# Editing a nanobody against a DnaJ C-terminal domain protein

Our target was a chaperone DnaJ C-terminal domain-containing protein from Actinomycetes: MDGPAGRPRQYDVVVPAGVADGERLRLAGRGEPGVHGGAAGDLLLEVHLAPHPRLRVSGRDVRVAVPVSPWEAALGAVVPVDLPGGDVQVDVPAGSPSGRRLRLPGLGLPNPRGAPGDLLAELHIVVPEPLTDSERALFVSLARESTFNPRTT

We started from this nanobody of 125 residues: QVQLVESGGGSVQAGGSLRLSCAASGKIGSGYAVGWFRQAPGKEREGVAALLISRGLTYYADSVKGRFTVSLDNAKNTVYLQMNSLKPEDTALYYCAAARTTSTIRKVPEIYDYWGQGTQVTVSA

Backbone model:
């Protein structure tokens, strides 16, 4: 958009902390100049959050896929999860299946006018690839010892 | 090679406080997690608290949350367990342990590589 002298107009816009995807900001009086010296209209900006490969945002709730190793899931662990606002920790209970969902209250997007959203962590068990020689030997030993059948009714 | 020596155990009345120390002889830096475990008579050894040094993350068992705090003094190469509001149920032999990891806090004792000899904590009613 060209300014009054044909040059682009520039505004410094402060994006409030905790703005949700699709939320609109009103910049009073920053729109096009009014006719016959009337007041300028408002400028309405719509905020769109950048996509993130592991995060999904719904309102102020943040959903995150948390990859865990088979031994972290089986034995229990506390794993770090990197988020744009800093690390959070997820307490993985022993015996956690893939698809387990953990709600961490208040660790979603901040809300300047109310409570923050929640973090929803979904556990995904992943197998190392490639295996080291030692890891392969341990998996072979486990396969020989175990009677576990994950496909029983 | 890491050697660990606990100190600071003793007897205290319920509601009291103790601070356990775990002095390490080798470098325990960002490549390690340090855990506190305890074993009461007739019970299995259980995890109490842990610190993942690379990330500064902490873990506390539900039975001690809000009462116990784990911390590290880098200059002294020493890990502390501050135990407040002690209960008779906290009576146990307390162990410091360390594992080489940068990625996770390990909850089970069997996967810790280095262990101290333990220090007794006794909490009387």

Every structure and binding outcome here came from computation rather than experiment. Residues are numbered sequentially along each chain, not by an antibody scheme.

The site lay where target strands meet a helix. The binder's CDR2 loop covered the strands around target V78, P80 and Q89. Its CDR3 loop paired with the backbone of target V78 and reached both D91 on a strand and L75 on the helix. Each round edited the best design so far, which we will call the reference.

## Round 1

We begin in the binder's CDR2: R to E at position 55, L to I at 57 and T to V at 58. R55 had rested on target P80 and formed salt bridges with D82 and D87. L57 had touched target P80 and Q89, and T58's backbone had hydrogen-bonded to Q89.

In terms of predicted binding, this was a step backward. The pose shifted, and of the three residues only I57 kept a steady contact, with target Q89. The target's two aspartates plausibly repelled the new glutamate.

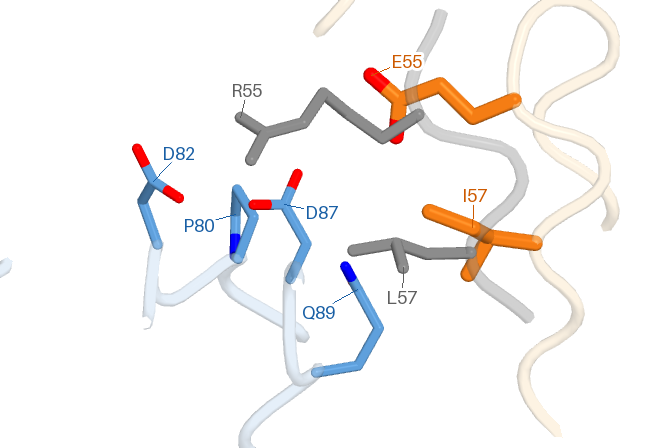
R to E at 55 and L to I at 57, with old side chains gray, new ones orange, and target P80, D82, D87 and Q89 blue. These views use one predicted model apiece and draw its polar contacts as dashes; a bond that most other predictions lack is treated as absent in the text.

## Round 2

Next came Y to W at position 32, R to Y at 55 and L to I at 57. Y32, in CDR1, had no stable partner, while R55 and L57 shared target P80.

These edits appeared to impair predicted binding severely. The variant could not be placed reliably on the target, so no contacts tell us which edit mattered.

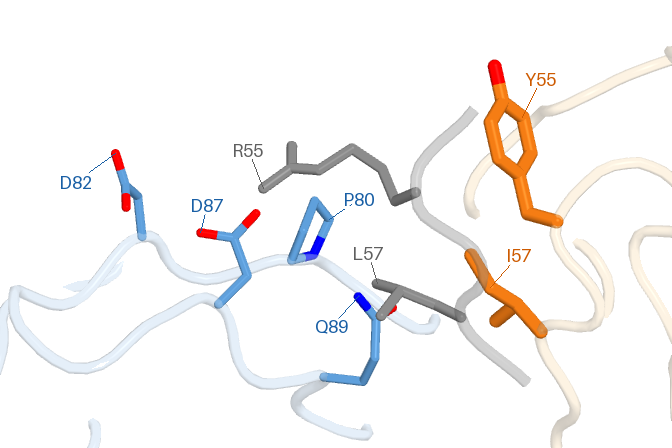
L to I at 57 and R to Y at 55, with target P80, D82, D87 and Q89.

## Round 3

This round changed Y to R at position 59, I to Q at 105 and K to G at 107. Y59 and I105 had leaned on target V78. K107 had lain across target G76 and A77, pairing with D91 and hydrogen-bonding to V92's backbone.

The variant's predicted engagement faded sharply, and no dependable pose emerged. Glycine cannot supply lysine's reach or charge, a likely cost, though the other edits may have contributed.

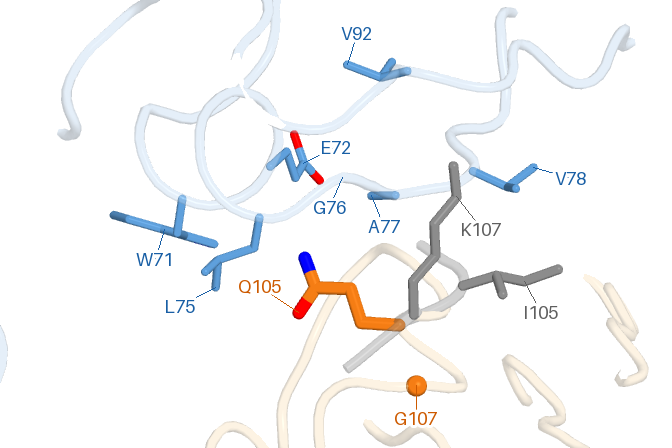
K to G at 107 and I to Q at 105, with target G76, A77, V78 and V92.

## Round 4

Here we had A to I at position 33 and I to T at 105. A33 had made no lasting contact; I105 had met target V78 through both packing and a backbone hydrogen bond.

Predicted affinity decreased. T105 hydrogen-bonded to target V78 but no longer packed against it, and binder K107 lost its bond to target V92. Giving up nonpolar contact probably hurt in this arrangement.

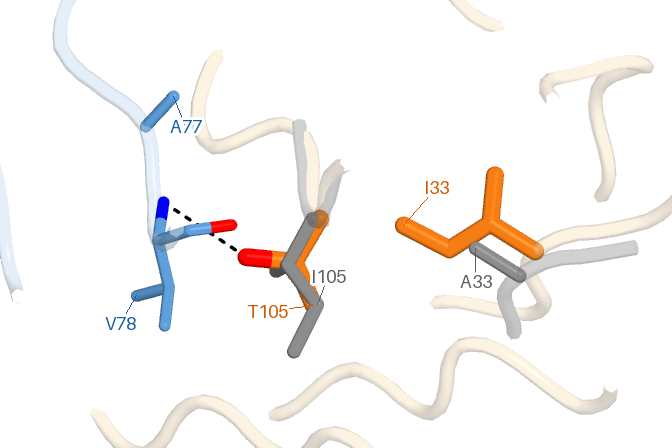
I to T at 105 and A to I at 33, with target A77 and V78.

## Round 5

Now consider T to Y at position 58, I to W at 105 and V to I at 108. The old residues had contacted target Q89, V78 and L75, respectively.

For computed binding, this was a long step backward, and the complex was too uncertain to interpret. All three side chains grew, so crowding is one possible cause.

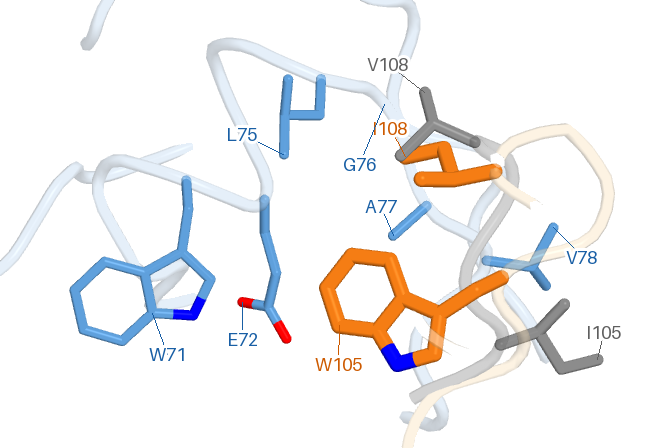
I to W at 105 and V to I at 108, with target W71, E72, L75 and V78.

## Round 6

Within CDR3, T to K at position 102 accompanied I to T at 105. T102 had no regular partner, whereas I105 sat against target V78.

The pair appeared to weaken modelled binding. K102 found no partner either, and T105 kept the backbone bond to target V78 without the packing. The echo of round 4 suggests the shared edit was responsible.

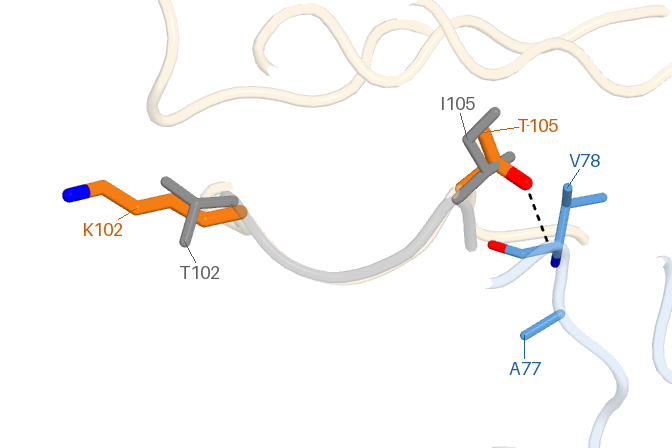
I to T at 105 and T to K at 102, with target A77 and V78.

## Round 7

Still on the starting design, we had R to M at position 55, T to V at 104 and I to T at 105. R55 had paired with target D82 and D87; the other two had hydrogen-bonded to target V78's backbone.

Engagement was predicted to fall steeply, with no trustworthy pose. Removing a charge and a hydroxyl may have compounded the loss of isoleucine.

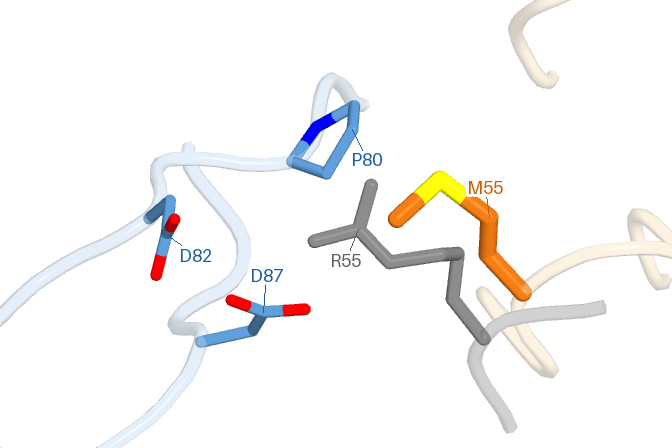
R to M at 55, with target P80, D82 and D87.

## Round 8

This time I to T at position 105 came with R to I at 106. I105 had held target V78, and R106 had made no consistent contact.

Predicted affinity increased, and this variant became the reference. T105 now nestled against E72 and L75 on the target helix. Binder T104 took over the backbone pairing with target V78 and hydrogen-bonded to E72, although binder R55 lost both salt bridges.

I106 had no steady contact itself. Given rounds 4 and 6, we can infer that it helped the loop settle where threonine was useful.

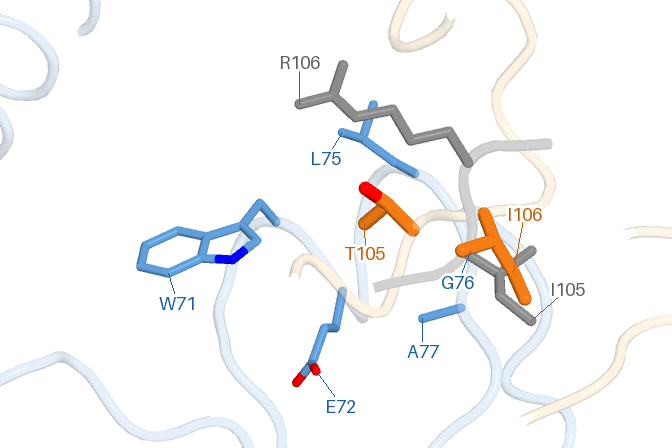
I to T at 105 and R to I at 106, with the old binder laid onto the new pose beside target W71, E72 and L75.

## Round 9

The new reference received G to N at position 56, T to V at 104 and T to S at 105. G56 had grazed target Q89, T104 had bonded to target E72 and V78, and T105 had rested on the helix.

In predicted binding, this was a major setback. The pose moved, V104 kept only the backbone pairing, and S105 merely brushed target G76 and A77. Binder K107 lost its packing and its salt bridge to target D91. The hydroxyl at 104 and the methyl at 105 may together have positioned the loop.

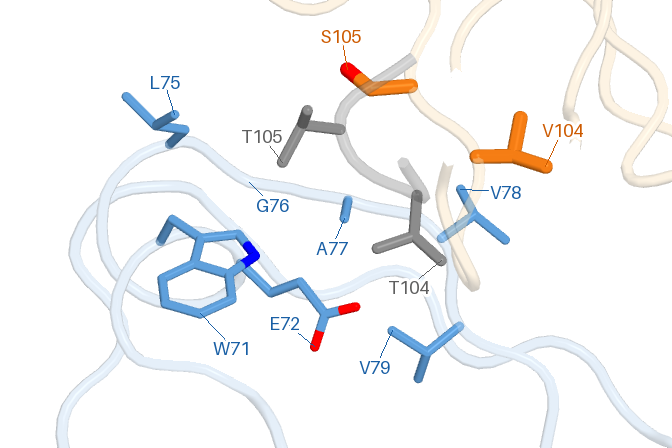
T to V at 104 and T to S at 105, with target E72, L75, G76, A77 and V78.

## Round 10

Then came V to L at position 34 and V to A at 108. V34 had no stable target contact, and V108 had pressed on target L75.

The edits appeared to have no real effect on predicted binding, so the reference stayed. A108 only skimmed target L75, while binder T105 picked up target W71. Either the valine contributed little, or the changes offset each other.

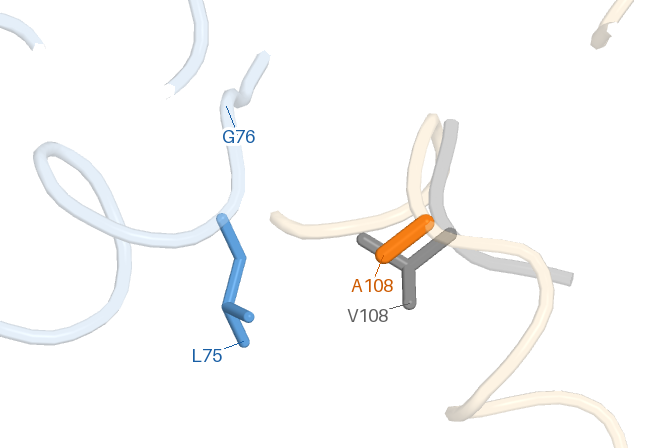
V to A at 108, with target L75 and G76.

## Round 11

This variant combined L to Y at position 57, Y to Q at 59 and V to R at 108. The outgoing side chains had covered target P80, V78 and L75, respectively.

Its modelled engagement dropped greatly, leaving no credible placement. Glutamine and arginine were probably poor matches for those nonpolar surfaces, though neither was tested alone.

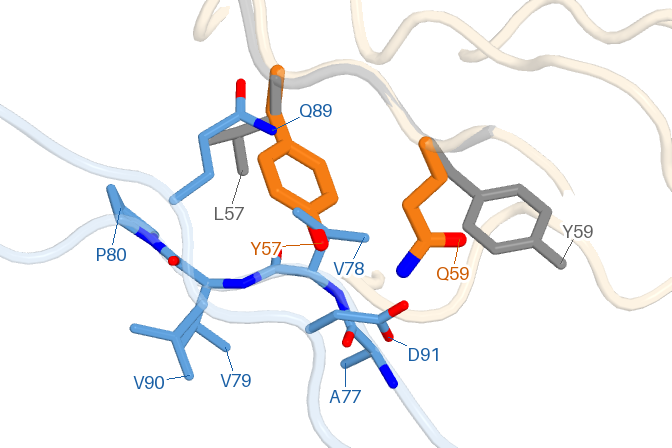
L to Y at 57 and Y to Q at 59, with the variant laid onto the earlier pose beside target V78, P80 and Q89.

## Round 12

Take now Y to W at position 32, A to I at 33 and T to K at 102. None of the old residues had touched the target steadily.

Computed affinity rose, and all three edits entered the reference. The new residues made no steady contacts either, so the contacts do not explain the gain. An effect on loop shape is conceivable.

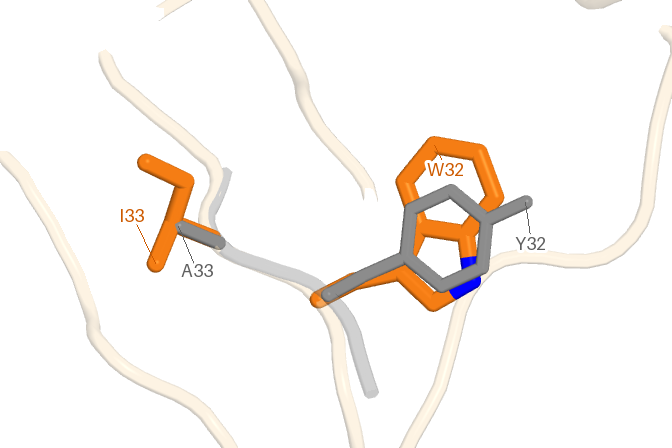
Y to W at 32 and A to I at 33, with no target residue near enough to draw.

## Round 13

We turn to Y to M at position 59, T to Y at 105 and K to W at 107. In the reference, Y59 touched target V78, T105 lay against target W71, E72 and L75, and K107 paired with target D91.

In terms of expected binding, this fell far behind the reference, and no convincing pose was found. As in round 3, losing the lysine may have mattered, as might the two added aromatic side chains.

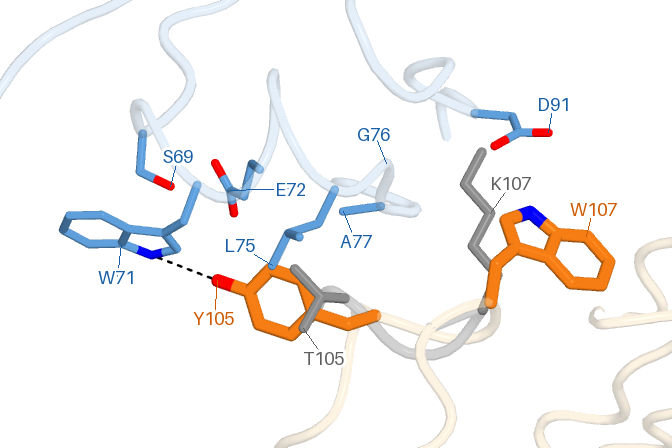
T to Y at 105 and K to W at 107, with target W71, E72, L75 and D91.

## Round 14

Here L to F at position 57 joined T to Y at 105 and V to I at 108. L57 had covered target V78 and P80, while T105 and V108 had met the helix.

The combination appeared to damage predicted binding badly. F57 touched target P80, D87 and Q89, and I108 retained target L75. Y105, however, left the helix and took the backbone pairing with target V78 from binder T104. Tyrosine may have been too bulky for the arrangement reached in round 8.

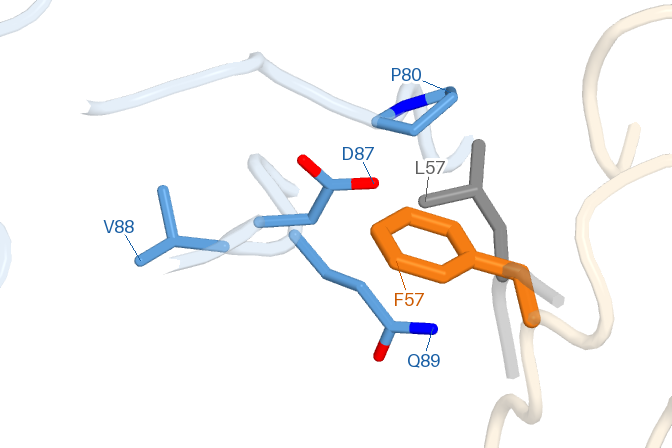
L to F at 57, with the old binder laid onto the new pose beside target P80, D87 and Q89.

## Round 15

In CDR2, the edits were L to N at position 57 and T to N at 58. L57 had packed against target V78 and P80, and T58's backbone had bonded to target Q89.

Predicted engagement faded. N57 scarcely reached target Q89 and N58 held nothing steadily, though binder R55 gained a backbone bond to Q89 and binder I106 met target V78. A polar amide was probably a poor substitute for leucine on this nonpolar patch.

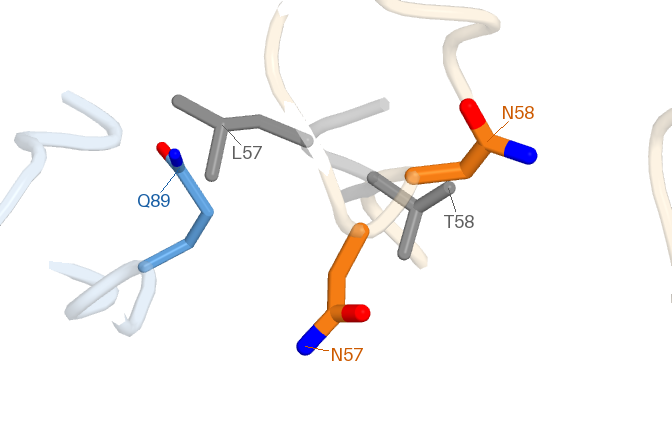
L to N at 57 and T to N at 58, with the old binder laid onto the new pose beside target Q89.

## Round 16

This round made I to A at position 33, K to T at 102 and T to L at 105. Only T105 had steady partners: target W71, E72 and L75.

Predicted affinity was roughly maintained, and the reference stood. L105 touched the same residues, and binder I106 gained target V78. Position 105 apparently did not require a hydroxyl. The result also hints that W32 mattered in round 12, although leucine could have masked a cost of the two reversions.

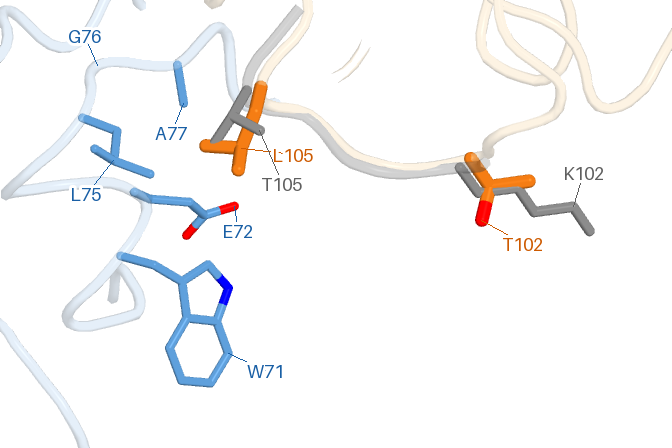
T to L at 105 and K to T at 102, with target W71, E72 and L75.

## What this target wants

The best design came from round 12 and was predicted to bind far better than the start, with a confidently modelled interface. It carried Y to W at position 32, A to I at 33, T to K at 102, I to T at 105 and R to I at 106.

Its sequence was: QVQLVESGGGSVQAGGSLRLSCAASGKIGSGWIVGWFRQAPGKEREGVAALLISRGLTYYADSVKGRFTVSLDNAKNTVYLQMNSLKPEDTALYYCAAARTKSTTIKVPEIYDYWGQGTQVTVSA

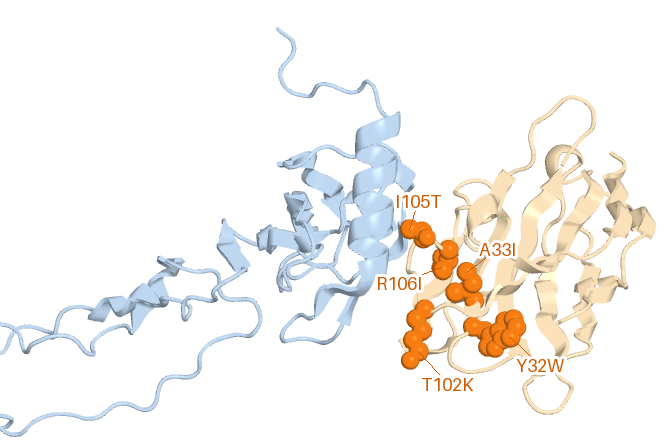
The whole final complex, with the target pale blue, the binder pale orange, and side chains that differ from the start as orange spheres.

The predictions favored a CDR3 that held both strand and helix. That meant threonine at 104, bonding to target E72 and the V78 backbone, and threonine or leucine at 105, against target W71, E72 and L75. Threonine at 105 paid off only alongside isoleucine at 106. Lysine at 107 linked to target D91 and V92, while valine at 108 covered target L75, with alanine apparently tolerated.

In CDR2, they favored leucine at 57 and tyrosine at 59 over the target's nonpolar V78 and P80 patch, a backbone bond from 58 to target Q89, and arginine at 55 near target P80 and D87, though its salt bridges seemed dispensable.

They disfavored variants with an acid at 55, polar replacements at 57 or 59, valine at 104, aromatics at 105, or no lysine at 107. Because the edits always came in groups, each of these preferences remains an inference.